The target is the Fe-S metabolism associated domain protein from Microbacteriaceae.

Target sequence: MEECQSPVFMFVEVVDGDVHVHAQAPAEAPTSRGFASILAQGLEGLPAEEVLAVPDDYPSTIGLDAAVSPLRMRGMTAMLGRVKRQVRERLAG

Starting minibinder sequence: QSLAEVKKKILEFFGKNSKGSAKKLDKAIKALEDIIKDEPSKKEKKKLKELKELFKELKEEAKEEEKKEEEEKKKKN

Here is the predicted structure of the unmutated complex.
């Protein structure tokens, strides 16, 4: 039941308008670690405006929704939302 | 959702800024390998492997684009 609360730590920086994503997950959560890595690599170094333009349903657009459970897909969508929220907070600053 | 649309979305996300796109795709491929390794369903593993192969194809396209841009810079001088 603890899988609903992903143990992934995500920390977002905006440096000179560019987004840097740091993600950490324990070894016992390799699926969450893999998803976090996909998001971090895709978003790394992008201008903040481009990160905010990423669709909230992006993980489903790359075909992951056909391969994983709805619970895991909601987790990945939530991770993207957390990144975008941190970016907005940094910009509003 | 068609395969062509999936390819466009992936390319837009990773290849929008051609600098480092091949490196970003390579790291995404490794992340997919981690997901595949721990996925218990053979059906889902197959779909994830197909997605990984798509990422590999797009990585090679990004490498060729980066090479083309590098050669154009040399000709500009």
């Amino acid at each position: 039941m603890e899988e609903c609360q992903s143990p992934v730590f995500m920390f977002v920086e905006v440096v000179d308008g560019d987004v840097h994503v740091h993600a950490q997950a324990p070894a016992e959560a390799p699926t969450s670690r893999g998803f976090a890595s996909i998001l971090a690599q895709g978003l790394e170094g992008l201008p903040a405006e481009e990160v905010l333009a990423v669709p909230d349903d992006y993980p489903s657009t790359i075909g992951l929704d056909a391969a994983v459970s709805p619970l895991r897909m909601r987790g990945m969508t939530a991770m993207l939302g957390r990144v975008k929220r941190q970016v907005r907070e940094r910009l509003a600053g | 959702q068609s395969l062509a649309e999936v390819k466009k979305k992936i390319l837009e996300f990773f290849g929008k800024n051609s600098k480092g796109s091949a490196k970003k795709l390579d790291k995404a491929i490794k992340a997919l390998e981690d997901i595949i390794k721990d996925e218990p369903s053979k059906k889902e593993k197959k779909k994830l492997k197909e997605l990984k192969e798509l990422f590999k194809e797009l990585k090679e396209e990004a490498k060729e684009e980066e090479k083309k841009e590098e050669e154009e810079k040399k000709k500009k001088n």

Every structure and effect described here is a prediction, with no binding measurements behind it.

## Mutant 1

The starting design is the first template. In the binder's first helix, I10 rests against target I62. What does I10->L do?

Result: The mutation is predicted to be neutral, and the template stays. Leucine preserves size and hydrophobicity, but the mutant cannot be placed reliably on the target, so this apparent tolerance is tentative.

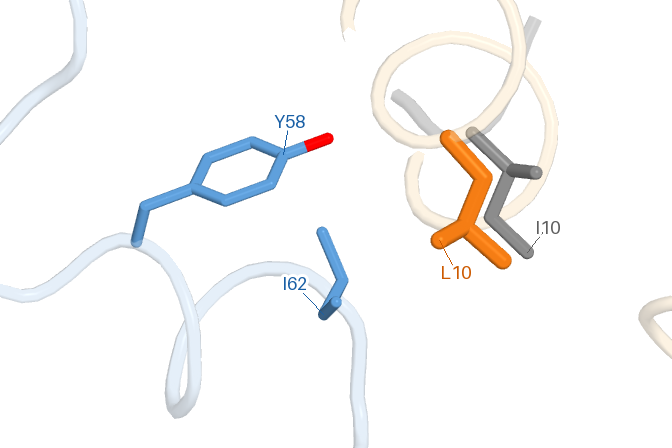
I10->L is shown with target Y58 and I62, with the old side chain gray, the new one orange and the target's residues blue. Dashes in these pictures mark polar contacts in a single prediction; some don't hold up in repeat predictions, and the text doesn't count them.

## Mutant 2

Binder L51, in the third helix, lies against target L64. How does L51->H fare?

Result: It is disfavored by the calculation, and its binding mode is uncertain. A polar ring is probably a poor partner for the target's leucine.

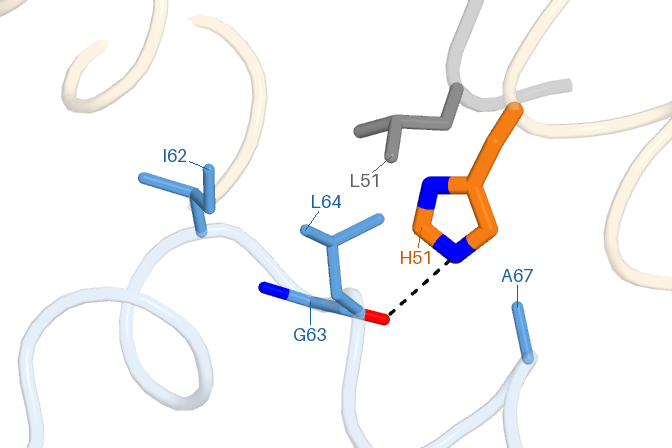
L51->H is shown with target I62, G63, L64 and A67.

## Mutant 3

Binder F14 in the first helix meets target G42, the binder's loop residue E39 has no steady partner, and its L48 in the third helix touches target A67. What follows from F14->T + E39->Y + L48->F?

Result: The mutant underperforms in silico, with no dependable pose. Shrinking F14 or enlarging L48 could spoil the fit, but the effects cannot be separated.

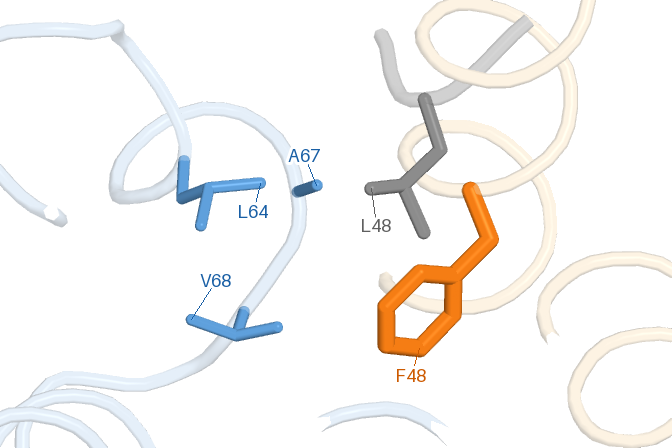
L48->F is shown with target L64, A67 and V68.

## Mutant 4

F55, in the binder's third helix, makes no consistent contact with the target. Does F55->V matter?

Result: It brings a predicted loss and an unresolved pose. The contacts do not explain this, although the large ring may support the binder's own fold.

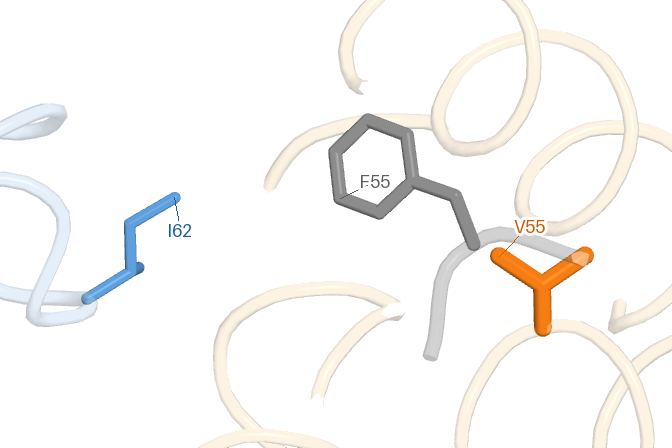
F55->V is shown with target I62.

## Mutant 5

Binder N17 sits in the loop after the first helix, without a stable target partner. What is the effect of N17->R?

Result: The calculation favors it, and this mutant becomes the template. R17 grazes target G45, L46, P47 and E50. Its greater length probably brings this target surface within reach, and its charge may complement E50.

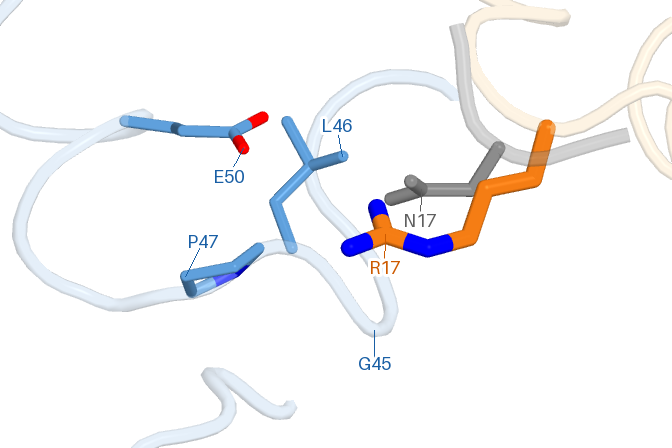
N17->R is shown with target G45, L46, P47 and E50.

## Mutant 6

In the new template, the binder's loop residue E39 forms a salt bridge with target R72. How does E39->R compare?

Result: The charge reversal is predicted to be neutral and is not kept. R39 has no steady partner, but binder D38 now pairs with R72 and touches target T31, which may compensate. Binder F13 also gains target V54, while binder L51 loses target G63.

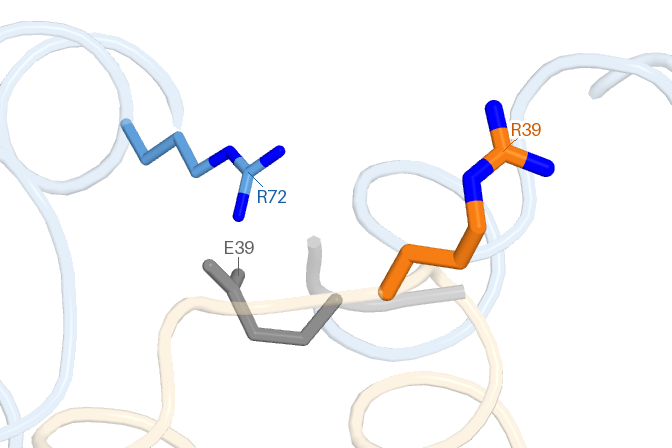
E39->R is shown with target R72.

## Mutant 7

Binder K9, in the first helix, touches target T61 and hydrogen-bonds through its backbone to target Y58. The binder's loop residue K16 brushes target L46 and E50, and its second-helix K24 bonds to the backbone of target E44. What comes of K9->H + K16->R + K24->R?

Result: This mutant outperforms the template in silico and replaces it. H9 keeps the earlier contacts and adds a hydrogen bond to the T61 backbone. R24 lies against E44 and bonds to the backbones of both target Q41 and E44. R16 has no steady partner, while binder R17 settles onto L46. The extra hydrogen bonds plausibly help, but no single mutation can be credited.

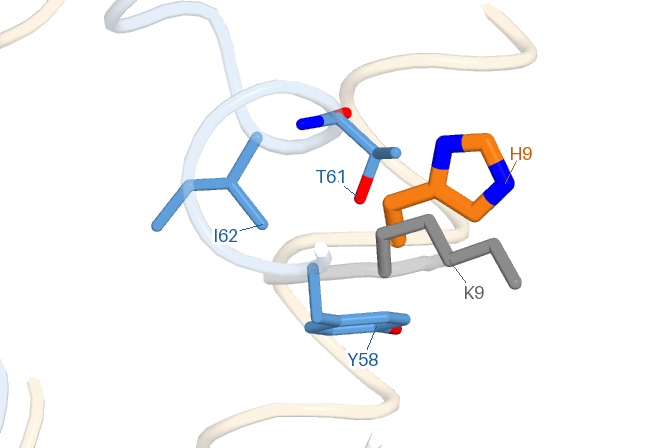
K9->H is shown with target Y58, T61 and I62.

## Mutant 8

The binder's loop residue R17 now lies on target L46. What happens with R17->L?

Result: A large predicted loss follows, with no reliable pose. Although L46 is hydrophobic, the binder seems to need more reach or a polar tip here, and leucine supplies neither.

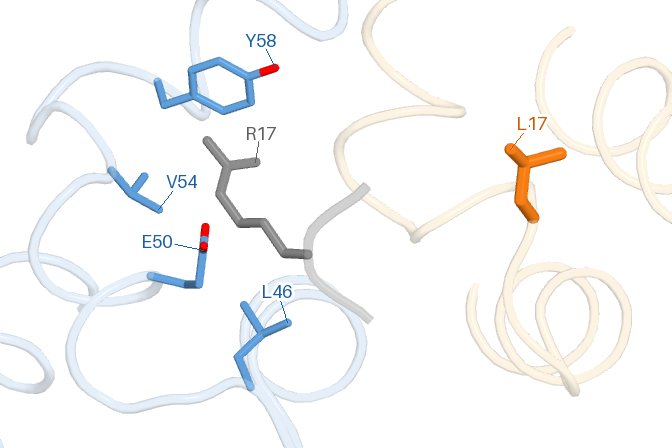
R17->L is shown with target L46, E50, V54 and Y58, with the mutant laid onto the earlier design's pose.

## Mutant 9

In the binder's second helix, R24 bonds to the backbones of target Q41 and E44, and K27 touches Q41. Binder K47, in the third helix, meets target A67. How does R24->S + K27->L + K47->F fare?

Result: It is strongly disfavored by the calculation, and its placement is unclear. Serine is probably too short for the R24 bonds, but three positive charges also vanish together, so the cause remains open.

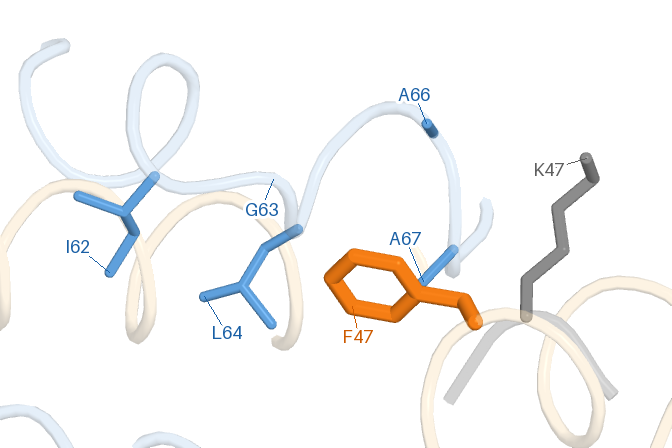
K47->F is shown with target I62, G63, L64, A66 and A67, with the mutant laid onto the earlier design's pose.

## Mutant 10

The binder's loop residue S18 has no steady partner, its R24 bonds to the backbones of target Q41 and E44, and its E39 pairs with target R72. What does S18->T + R24->E + E39->R do?

Result: The set is predicted to be highly deleterious and yields no trustworthy pose. E39->R alone was neutral on an earlier template, so R24->E is a likely suspect, though untested alone. Glutamate cannot donate hydrogen bonds to backbone carbonyls and may repel target E44.

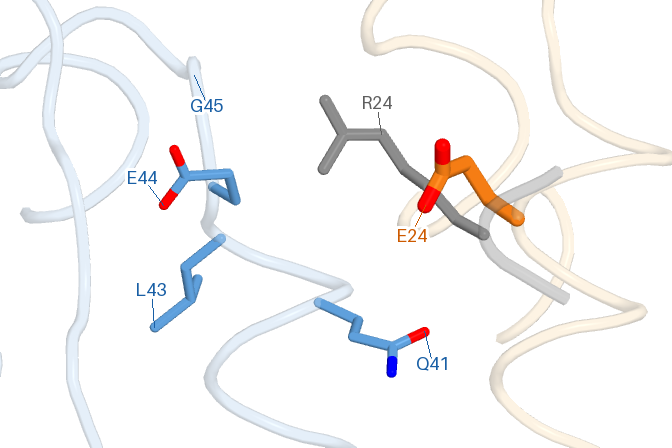
R24->E is shown with target Q41, L43, E44 and G45.

## Mutant 11

Binder R17 reaches from its loop to target L46. What is the effect of R17->Q?

Result: The calculation shows little change, and R17 stays. Q17 keeps the L46 contact and hydrogen-bonds to the backbone of target G45. Since glutamine matches arginine while asparagine and leucine do worse, length plus a polar tip seems to matter more than charge.

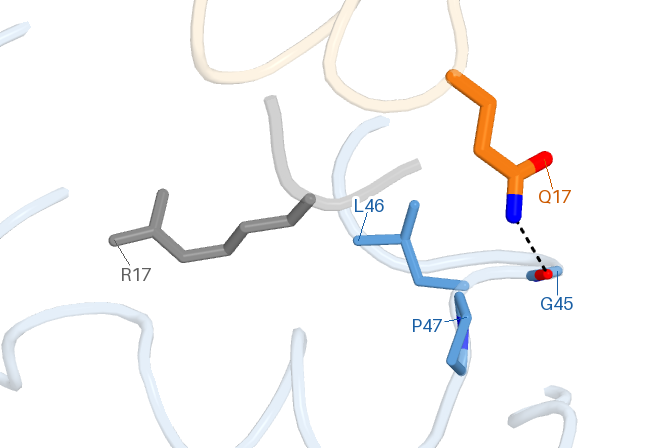
R17->Q is shown with target G45, L46 and P47, with the old binder laid onto the new pose.

## Mutant 12

F14, in the binder's first helix, covers target I38, Q41 and G42. How does F14->L compare?

Result: It underperforms in silico. L14 retains only Q41. Binder R17 loses target L46 and binder R24 loses both backbone bonds, although binder R16 gains one to target E44. Glycine leaves room on the target helix that a broad ring probably fills better than leucine.

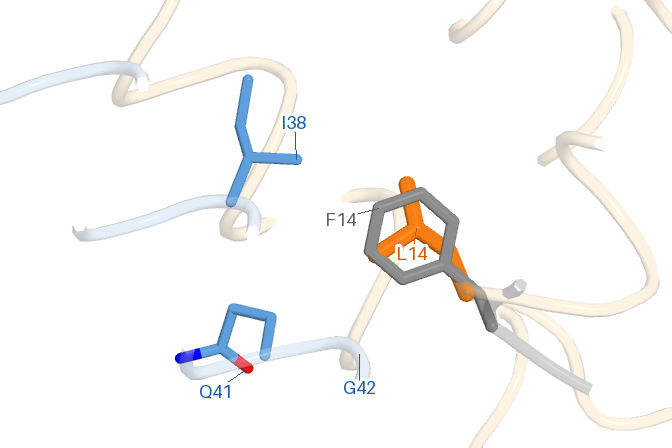
F14->L is shown with target I38, Q41 and G42.

## Mutant 13

Binder F14 contacts target I38, Q41 and G42, binder R17 meets target L46, and binder F55 only skims target I62. What follows from F14->Y + R17->M + F55->H?

Result: The predicted loss is large, and the pose is undetermined. Tyrosine and histidine bring polar groups to hydrophobic positions, while methionine lacks the polar tip of arginine. Any of these could contribute.

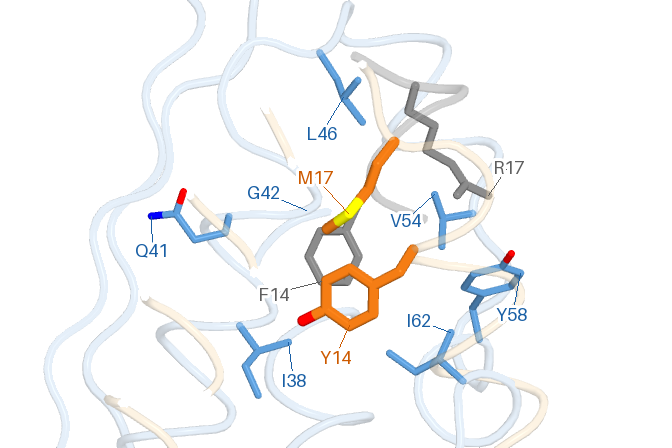
R17->M and F14->Y are shown with target I38, Q41, G42, L46, V54, Y58 and I62, with the mutant laid onto the earlier design's pose.

## Mutant 14

In the binder's second helix, I35 nestles against target T31, G34 and F35. Does I35->L make a difference?

Result: The mutation is predicted to be deleterious. L35 touches the same residues, and binder R17 even gains target P47, so the contacts offer no explanation. Isoleucine's shape may simply fit better.

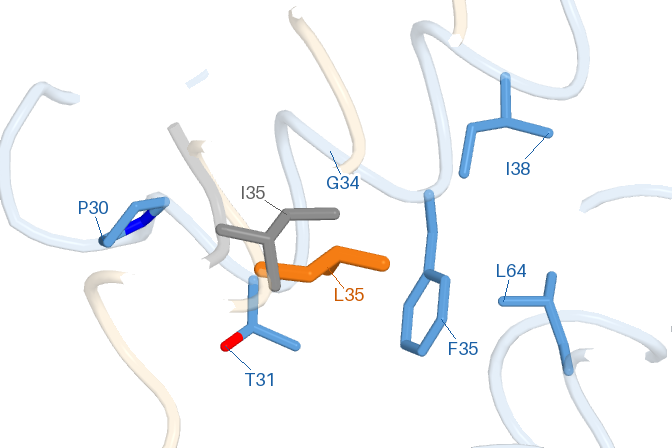
I35->L is shown with target P30, T31, G34, F35, I38 and L64.

## Mutant 15

Binder A28, in the second helix, makes glancing contact with target I38 and Q41. What does A28->W do?

Result: The calculation strongly disfavors it and finds no convincing pose. There is probably too little room between the helices for tryptophan.

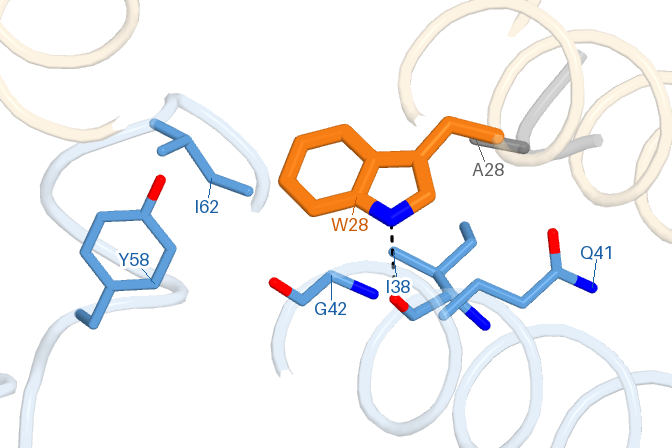
A28->W is shown with target I38, Q41, G42, Y58 and I62.

## Mutant 16

One turn further along, binder A31 sits against target G34 and I38. How does A31->V fare?

Result: It underperforms by a wide margin in silico. V31 adds target S37, and binder R16 and L51 gain target E50 and A67, respectively. However, binder H9 loses its bond to target T61, binder R17 loses target L46, and binder E44 loses target V68. The branched side chain may wedge the helices apart and shift the binder.

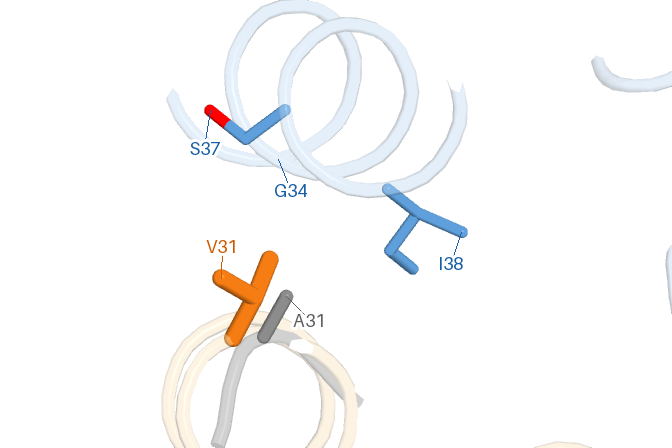
A31->V is shown with target G34, S37 and I38.

## Mutant 17

In the binder's first helix, K8 has no steady partner, while H9 bonds to target Y58 and T61. Binder A31 touches target G34 and I38. What comes of K8->R + H9->G + A31->S?

Result: The combination gives a predicted loss. R8 finds no partner, G9 keeps only the backbone bond to Y58, and S31 adds a hydrogen bond to target S37. Binder V6, R17 and L51 lose target I62, L46 and G63, respectively. Glycine may cost both the T61 contact and helix stability, though its effect is not isolated.

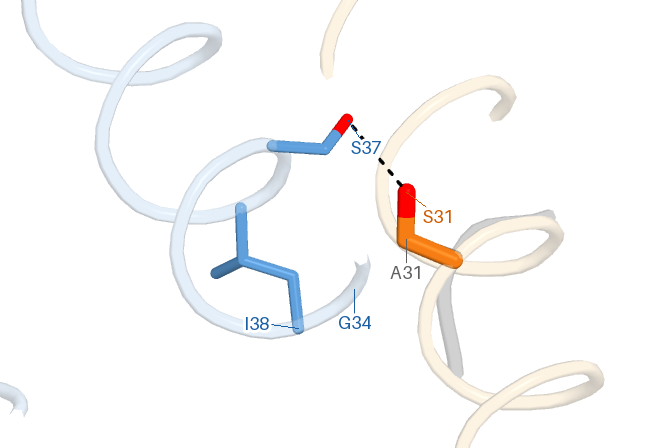
A31->S is shown with target G34, S37 and I38.

## Mutant 18

Binder F14 covers target I38, Q41 and G42. In the binder's third helix, L48 meets target A67 and V68, and L51 meets target G63 and L64. What is the effect of F14->Y + L48->K + L51->R?

Result: The mutant is predicted to be severely deleterious, with no settled pose. Two charges on a nonpolar patch are a plausible cause, although the tyrosine may share responsibility.

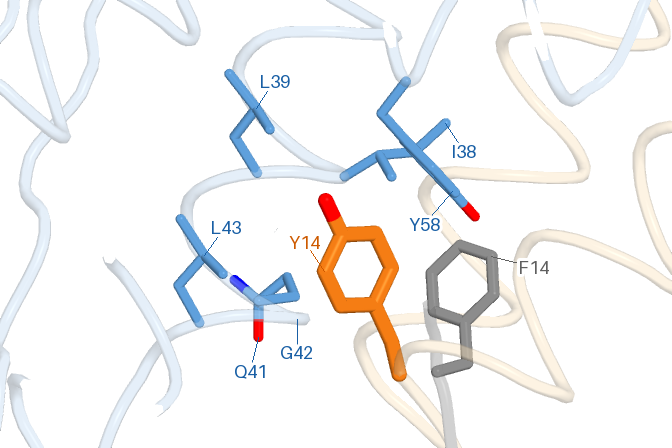
F14->Y is shown with target I38, L39, Q41, G42, L43 and Y58.

## Mutant 19

Binder E44, early in the third helix, touches target V68 and hydrogen-bonds to the backbone of target S69. How does E44->Y compare?

Result: It brings a large predicted gain and is carried forward. Y44 gives up the hydrogen bond but spreads over target A67, V68 and S69. Binder L48 loses V68, while binder F13 gains target I38 and binder D38 pairs with target R72. An aromatic ring likely covers this largely nonpolar surface better than a carboxylate.

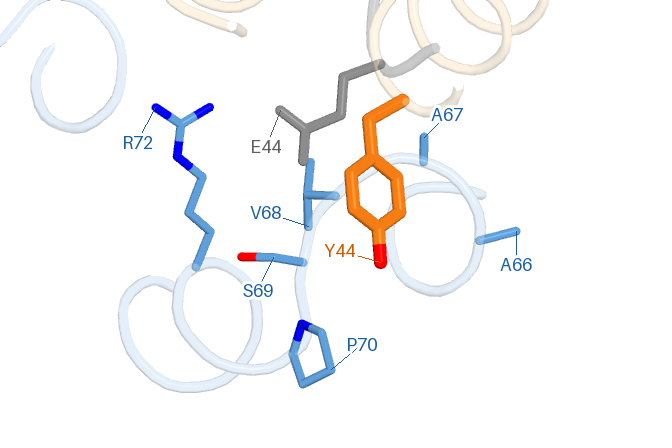
E44->Y is shown with target A66, A67, V68, S69, P70 and R72.

## What the predictions favor

The best design is mutant 19, which carries K9->H + K16->R + N17->R + K24->R + E44->Y. It far outperforms the starting design in silico, and its interface is modelled with confidence.

Final sequence: QSLAEVKKHILEFFGRRSKGSAKRLDKAIKALEDIIKDEPSKKYKKKLKELKELFKELKEEAKEEEKKEEEEKKKKN

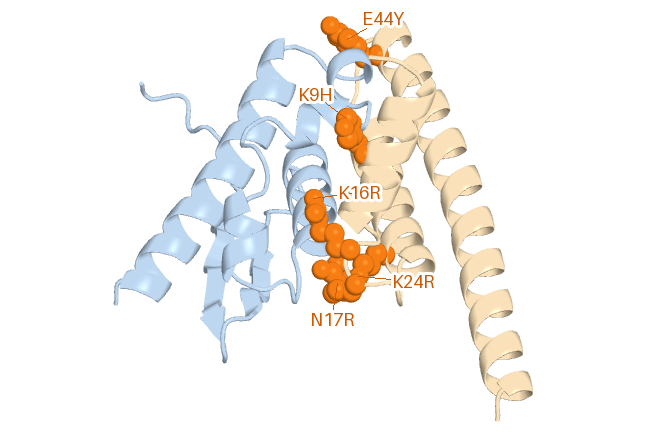
The final complex has the target in pale blue, the binder in pale orange and the side chains that differ from the start as orange spheres.

The predictions favor a close hydrophobic fit along the target helix that includes G34, I38 and G42. Binder F13 and F14 supply broad rings, with phenylalanine preferred to leucine at 14. Alanine suits binder positions 28 and 31, and isoleucine suits 35. Nearby, binder V6 and I10 cover target I62.

Target G63 to S69 appears to want mostly nonpolar partners: binder L48, L51 and especially an aromatic residue at 44, where tyrosine gives the largest predicted gain of any single mutation.

Around the edge, the predictions favor a long, polar-tipped arginine or glutamine at binder position 17, next to target L46. H9 and R24, introduced together with R16, meet target T61 and Q41, respectively. Binder D38 and E39 pair with target R72, although E39 appears replaceable.

The calculations argue against added bulk at binder positions 28 and 31, leucine at 17, histidine at 51, and valine in place of F55. On the weaker evidence of combined mutations, they also discourage charges at 48 and 51 and a short or acidic residue at 24.